A phenylalanine just a few residues into the target chain presents its aromatic ring at one end of a long binding site, which runs past several glutamates to a leucine-rich helix. The target is a GSKIP domain-containing protein from Sistotremastrum, possibly a single domain of it, and the binder is an 85-residue minibinder with two helices.

Target sequence: MGDFYRDEMTRALSEQSYGISAYSISTSSRMDADAEVTILEGSKCTIHLNCNGYKLVAAAPAIPNTTTGVIYENMEELLQAVSPLFLKKRGELLVAKLNSRQRR

Starting binder: DDEEDEEDDLLAEILEELIEIMEDILLEVRQRIRDRIESGGPDPSARELMMQFSILTEEYFRLQQRLRAFRYRQRRREHERDLRR

Structure prediction before any mutation:
Amino acid sequence: MGDFYRDEMTRALSEQSYGISAYSISTSSRMDADAEVTILEGSKCTIHLNCNGYKLVAAAPAIPNTTTGVIYENMEELLQAVSPLFLKKRGELLVAKLNSRQRR
Amino acid sequence: DDEEDEEDDLLAEILEELIEIMEDILLEVRQRIRDRIESGGPDPSARELMMQFSILTEEYFRLQQRLRAFRYRQRRREHERDLRR
Repeated sequence: MGDFYRDEMTRALSEQSYGISAYSISTSSRMDADAEVTILEGSKCTIHLNCNGYKLVAAAPAIPNTTTGVIYENMEELLQAVSPLFLKKRGELLVAKLNSRQRR
Repeated sequence: DDEEDEEDDLLAEILEELIEIMEDILLEVRQRIRDRIESGGPDPSARELMMQFSILTEEYFRLQQRLRAFRYRQRRREHERDLRR
């Protein structure tokens, strides 16, 4: 009952695990959850989830052209905004899926 | 509300079907690219198909993002509803 945001953070990060280096859930409560996510570029990001959505709280080292405080509806949009290598991996995942459906 | 739940289920089904249709379209375009390259090597028509594939790929991912956001909102509404009971 009190684990909704932890479960949602875990689901979101599991869905995108192909495109990140590592993640862990750092804290959670009835109202929110935080995760530490290492993107493929190497930065460690603190991501916050609450009823409003996903937000980048901090990154070390800092990520150019990112704005903390922007709220995203899903983890994929956040990762798109902060990680060009995530976008590259996502494209590779699609090609692999299409290859598995082709006979040739 | 039951009406909201039924509308949400319909919208989610529509998004899932659109995603499957996009996969089929992407597969066909990729095959046409491959056929053009195999028949004579890269030419301007193969390049145009590659550009179309890139555009369709971005649309495909936008549909997936919409479905995920939609599913999250459904789960959150159900959670909030359960808290009131």

Every structure and binding outcome here comes from computation, and none has been measured. Mutations are always in the binder. Each mutant is made from and compared with the current lead, the best design so far, which at first is the starting binder.

## Mutant 1

Problem: L26, in helix 1, rests against target L94 and L98. What does L26W do?

Solution: Predicted binding is weaker. Tryptophan keeps both contacts and reaches target V95, but neighbors shift: binder L27 loses target R101, and binder Q31 loses its hydrogen bond to target Q102. The bulky ring probably disturbs the fit, despite new contacts elsewhere.

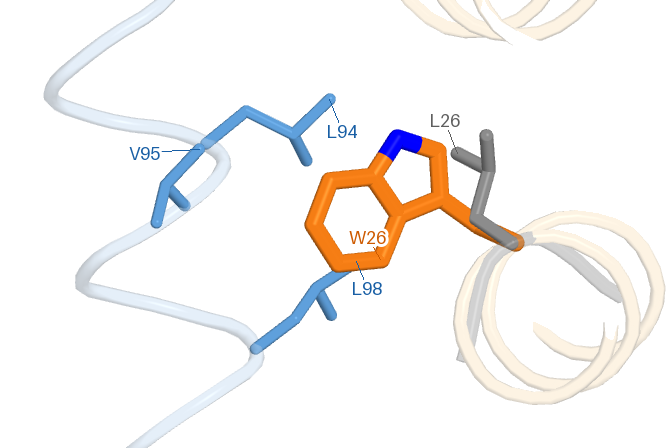
L26W beside target L94, V95 and L98, with the old side chain gray, the new one orange and target residues blue. The close-ups each come from a single predicted structure, whose polar contacts are dashed; the text goes by what most predictions agree on, which may be fewer bonds.

## Mutant 2

Problem: In helix 2, Q65 lies against target E76 and E77 and hydrogen-bonds to Q80 and, through backbone, N74. R75 touches target F4 and R11 and forms a salt bridge with E8. How does Q65E with R75Y fare?

Solution: Predicted binding is much weaker. E65 keeps the bond to target Q80 but puts a negative charge near E77, while Y75 touches only F4. Charge repulsion and the lost salt bridge are both plausible causes, and this mutant cannot separate them.

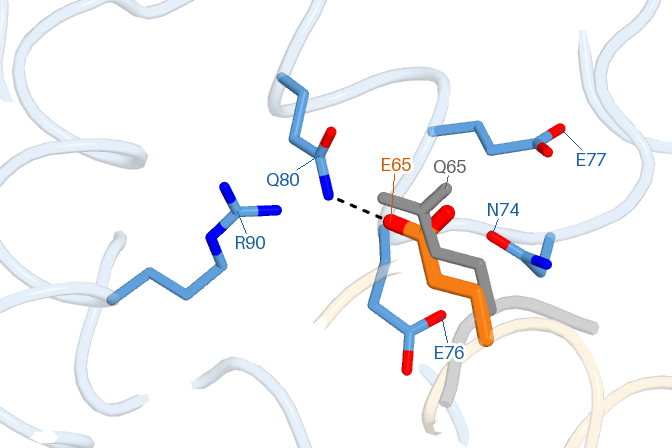
Q65E among target N74, E76, E77 and Q80.

## Mutant 3

Problem: R68, in helix 2, forms salt bridges with target E15 and E76. What follows from R68H?

Solution: Predicted binding is essentially unchanged. Histidine touches and hydrogen-bonds to target E76, and binder D35 gains a salt bridge with target R104. The arginine's bridges seem replaceable, perhaps because water competes for such charges.

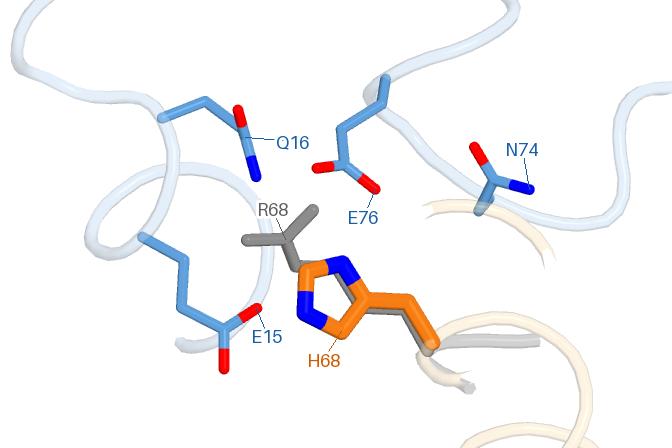
R68H near target E15 and E76.

## Mutant 4

Problem: In helix 2, F53 leans on target L98, while E58 has no lasting target contact. What is the effect of F53L with E58D?

Solution: Predicted binding stays about the same. Neither new residue holds a contact, and binder L26 and T57 lose theirs with target L94. The contacts do not explain why this costs so little.

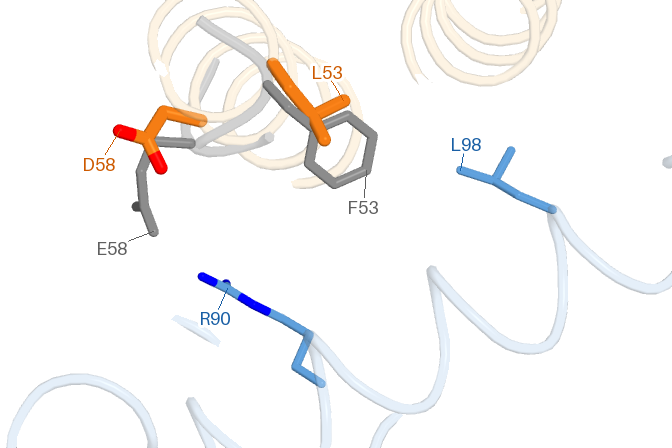
F53L and E58D with target R90 and L98.

## Mutant 5

Problem: F61, in helix 2, lies across target R90 and L94. How does F61L compare?

Solution: The mutation reduces predicted binding. Leucine still meets target R90 but no longer reaches L94. The broader phenyl ring is probably needed to span both, so hydrophobicity alone seems insufficient.

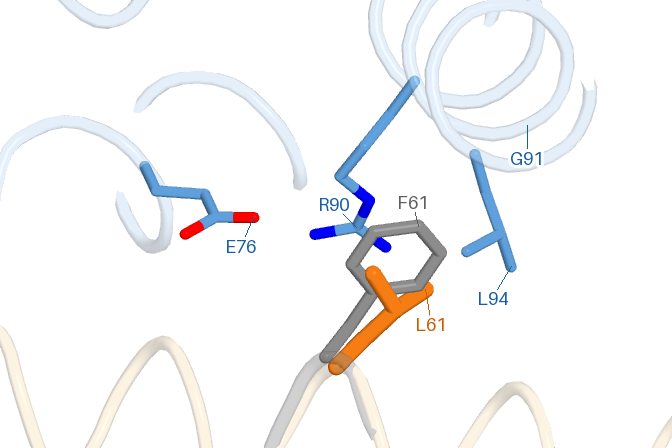
F61L beside target R90 and L94.

## Mutant 6

Problem: Y72, in helix 2, sits against target F4 and E8 and hydrogen-bonds to the backbone of N50. What happens with Y72F?

Solution: Predicted binding is stronger, and this mutant becomes the current lead. The ring still contacts target F4 and E8, while the hydrogen bond disappears with the hydroxyl. That bond may not have repaid the cost of stripping water from a polar group.

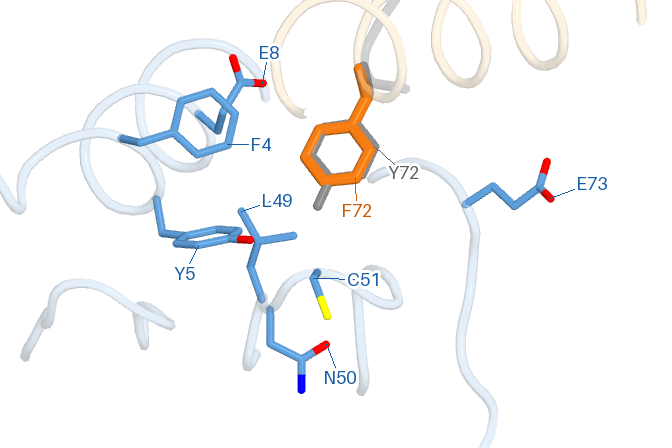
Y72F with target F4, E8, L49 and N50.

## Mutant 7

Problem: E23, in helix 1, lies along target K97 and forms salt bridges with K97 and R101. Q64, in helix 2, has no stable contact. What do E23L and Q64T do together?

Solution: Predicted binding is improved, so both mutations join Y72F in the current lead. L23 nestles against target K97 and R101, and T64 grazes E76. Binder E20 gains a salt bridge and a backbone hydrogen bond with target R101. Leucine may suit the long carbon stems of lysine and arginine while E20 takes over charge pairing, but neither mutation is tested alone.

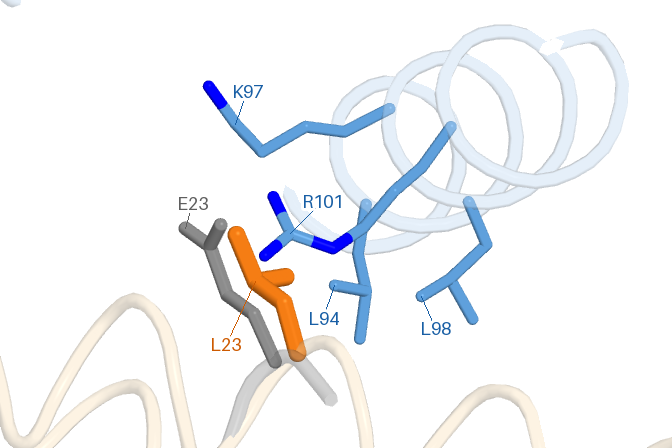
E23L beside target K97, L98 and R101.

## Mutant 8

Problem: In helix 2, A69 touches target E73, and L83 has no regular partner. How does A69S with L83M perform?

Solution: There is little change in predicted binding, so the current lead stays. Serine adds hydrogen bonds to target E73 and N74, and methionine brushes target R30. The new bonds may merely replace bonds to water.

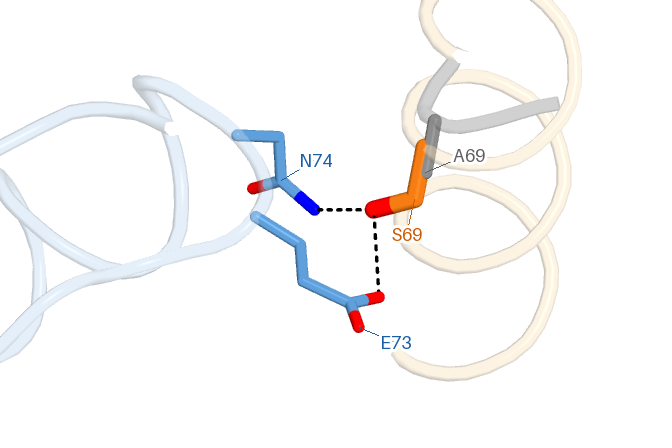
A69S next to target E73 and N74.

## Mutant 9

Problem: R76, in helix 2, contacts target F4 and C51 and hydrogen-bonds to the C51 backbone. What does R76Y change?

Solution: Predicted binding holds roughly level. Tyrosine loses the hydrogen bond but covers the same target residues, suggesting that packing matters more here than charge.

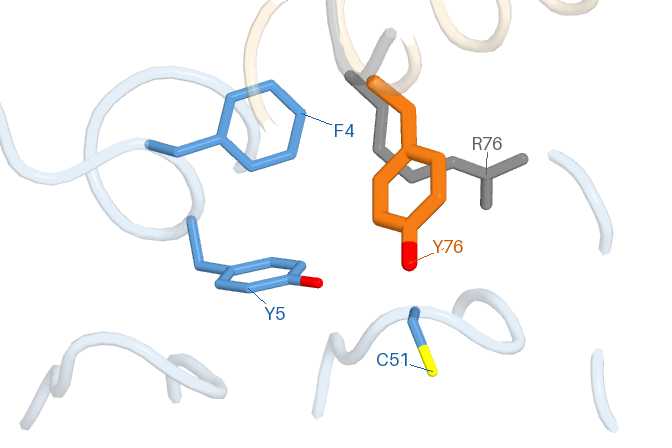
R76Y against target F4 and C51.

## Mutant 10

Problem: L10, early in helix 1, has no persistent target contact. What comes of L10A?

Solution: Predicted binding is about the same. Alanine makes no contact either, and its liking for helices probably preserves the local structure.

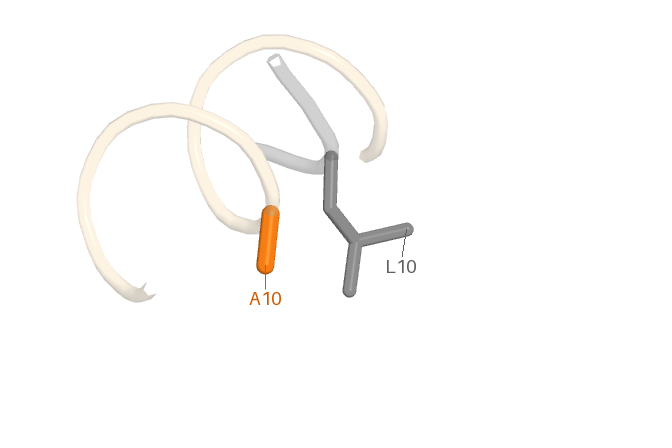
L10A, with no target residue close enough to draw.

## Mutant 11

Problem: R68 pairs with target E15 and E76, and A69 touches target E73. What results from R68A with A69S?

Solution: Predicted binding hardly moves. A68 gives up the salt bridges and rests on target N74, while S69 keeps E73 and hydrogen-bonds to N74. As with R68H, the bridges look dispensable, although serine could be compensating.

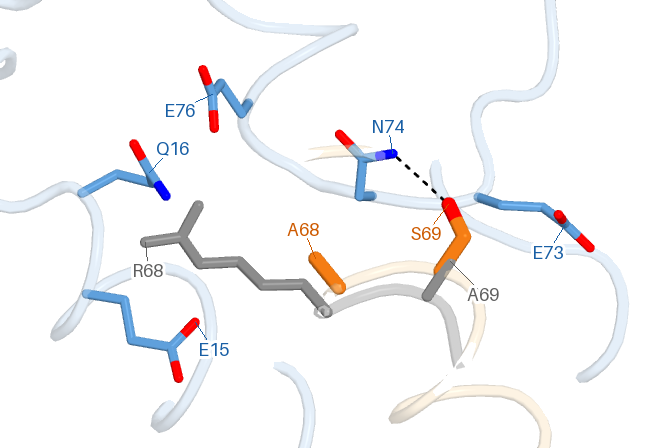
R68A and A69S with target E15, E73, N74 and E76.

## Mutant 12

Problem: Y60, in helix 2, contacts target L94. In the current lead, F72 meets target F4, E8 and L49. How does Y60T with F72L turn out?

Solution: This pair weakens predicted binding. T60 loses its hold on the target and L72 keeps only E8, although binder L23 picks up target L98. Smaller side chains likely leave hydrophobic surface uncovered, but either mutation could be responsible.

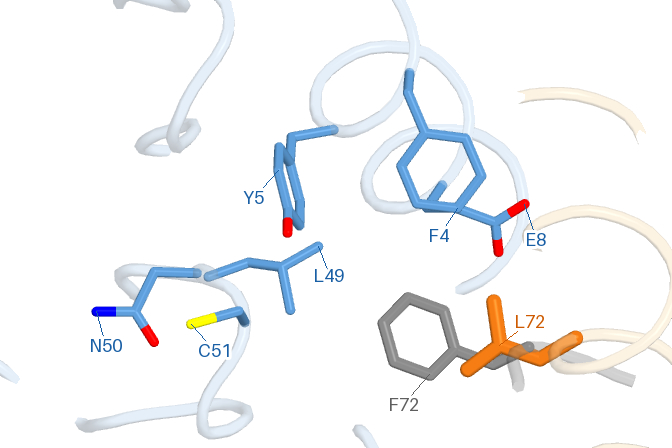
F72L near target F4, E8 and L49.

## Mutant 13

Problem: R34, in helix 1, only skims target Q102. Q65 lies against target E76 and E77 and hydrogen-bonds to Q80. What about R34Q with Q65H?

Solution: Predicted binding is effectively unchanged. Q34 makes no lasting contact. H65 stays against both target glutamates, trading the Q80 bond for one to E76 and a backbone bond to N74. Like glutamine, histidine can donate hydrogen bonds without bringing negative charge, which probably suits this acidic patch.

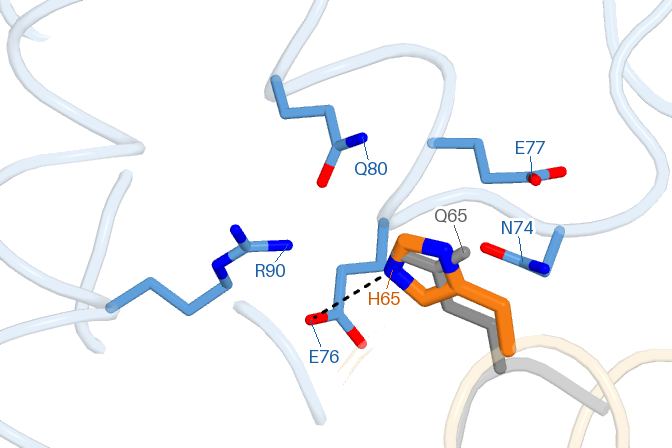
Q65H among target N74, E76, E77 and Q80.

## Mutant 14

Problem: In helix 1, L27 sits against target L98, R101 and Q102, while Q31 now just grazes Q102. What do L27V and Q31A do?

Solution: The pair leaves predicted binding about where it was. Valine keeps the leucine's partners, and alanine lightly touches target R104. A shorter hydrophobic side chain apparently suffices at position 27.

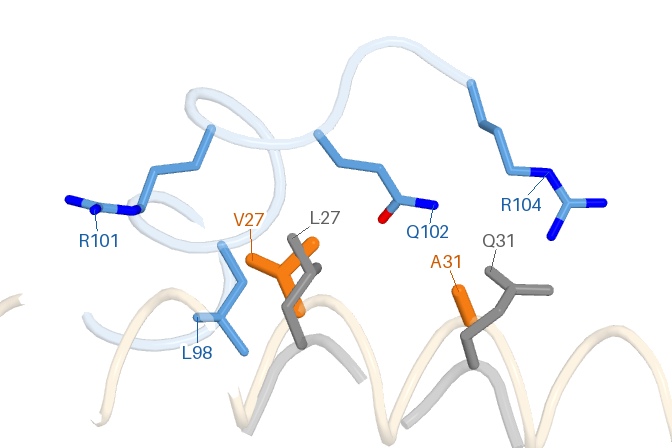
L27V and Q31A with target L98, R101, Q102 and R104.

## Mutant 15

Problem: H79, late in helix 2, rests on target F4. How does H79M fare?

Solution: Predicted binding is similar. Methionine also rests on target F4, so a flexible nonpolar chain seems able to stand in for this ring.

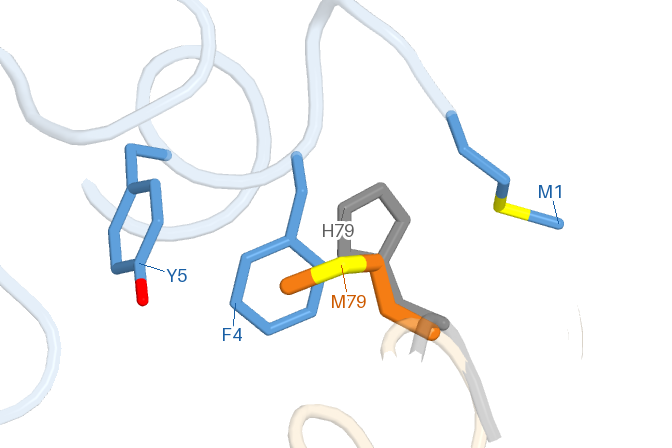
H79M beside target F4 and Y5.

## Mutant 16

Problem: L27 contacts target L98, R101 and Q102. What does L27V do on its own?

Solution: Predicted binding shows no clear change. Valine again keeps the same partners, which suggests that Q31A was not masking a penalty earlier.

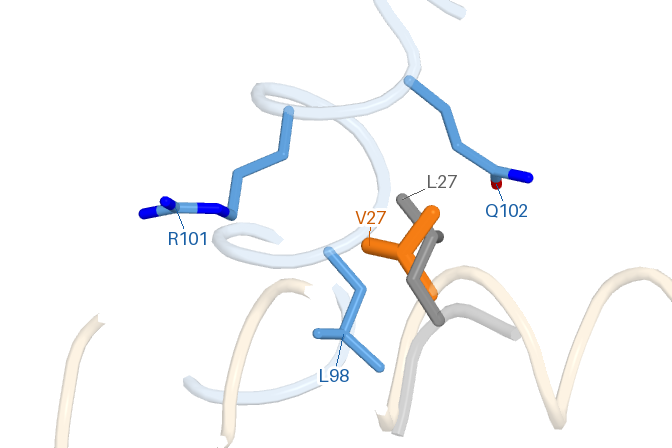
L27V against target L98, R101 and Q102.

## Mutant 17

Problem: D24, in helix 1, forms a salt bridge with target R101, and F53 leans on target L98. What follows from D24F with F53L?

Solution: Predicted binding is roughly unchanged. Neither replacement keeps a contact, and binder E20 loses its backbone hydrogen bond to target R101. The salt bridge from E20 remains, perhaps making D24 redundant.

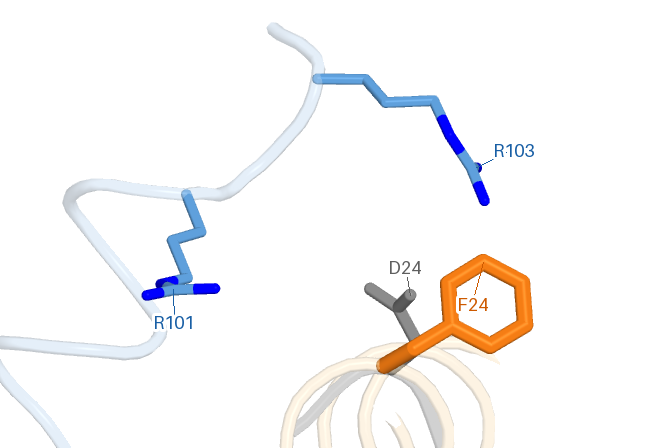
D24F near target R101 and R103.

## Mutant 18

Problem: R68 pairs with target E15 and E76. R75 touches target F4, E8 and R11 and pairs with E8. How does R68Y with R75F compare?

Solution: Predicted binding is reduced. Y68 lies on target N74 and E76, and F75 on F4, Y5 and E8, without salt bridges. Neighbors rearrange, with binder F72 leaving target E8 and binder R76 leaving target F4. Position 68 tolerates histidine and alanine, while both mutants lacking R75 have weaker predicted binding. That points toward losing R75 as the cause, though it is never changed alone.

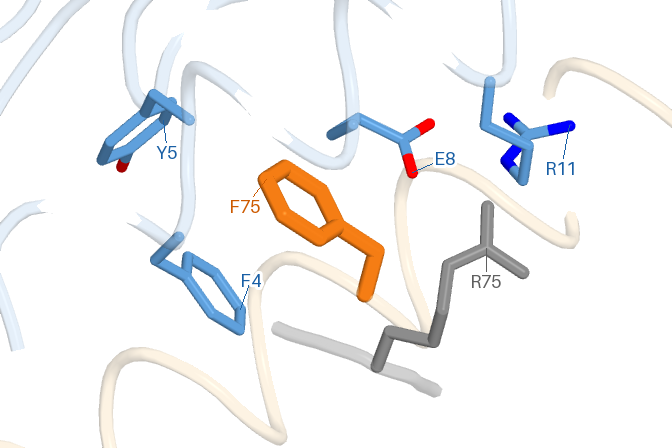
R75F with target F4, Y5, E8 and R11.

## Mutant 19

Problem: L27 lies against target L98, R101 and Q102. What is the effect of L27S?

Solution: Predicted binding is weaker. Serine only brushes target L98 and R101. Binder E20 also loses its backbone hydrogen bond to target R101, and binder R30 its bond to target Q102. Since valine is tolerated, serine is probably too small and polar to fill this spot and support its neighbors.

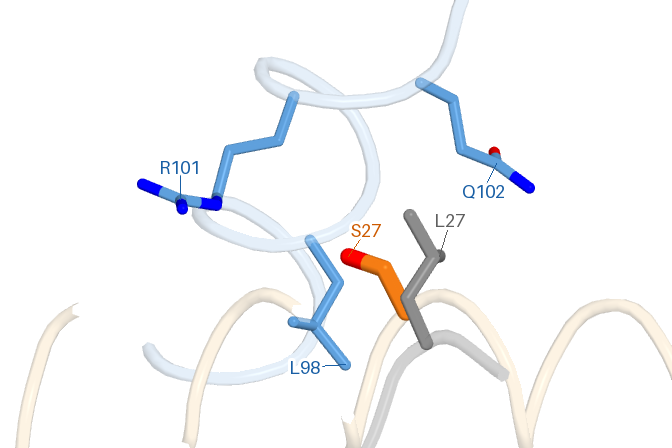
L27S near target L98, R101 and Q102.

## What the predictions favor

The best design overall is mutant 7, carrying E23L, Q64T and Y72F. Its interface is modelled with confidence, and its predicted binding is stronger than that of the starting binder.

Final binder: DDEEDEEDDLLAEILEELIEIMLDILLEVRQRIRDRIESGGPDPSARELMMQFSILTEEYFRLTQRLRAFRFRQRRREHERDLRR

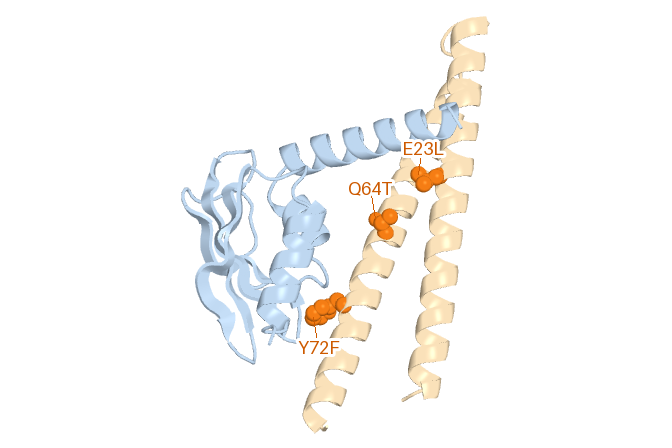
The final complex, with the target pale blue, the binder pale orange and side chains that differ from the start as orange spheres.

Along the target helix bearing L94 and L98, the predictions favor well-fitted hydrophobic side chains: leucine at binder position 26, leucine or valine at 27, and phenylalanine at 61. Leucine at 23, with E20 pairing with target R101, is favored in combination with T64. Around target F4, they favor phenylalanine over tyrosine at binder position 72 and, less certainly, arginine at 75 to pair with target E8. Facing target E76 and E77, binder position 65 accepts glutamine or histidine.

Binder positions 24, 53, 68, 69, 76 and 79 touch the target but tolerate change, and extra hydrogen bonds do not by themselves improve predicted binding. The predictions argue against tryptophan at 26, serine at 27 and leucine at 61. On evidence from paired mutations only, they also discourage negative charge at 65, an aromatic ring at 75, and shrinking the side chains at 60 and 72 together.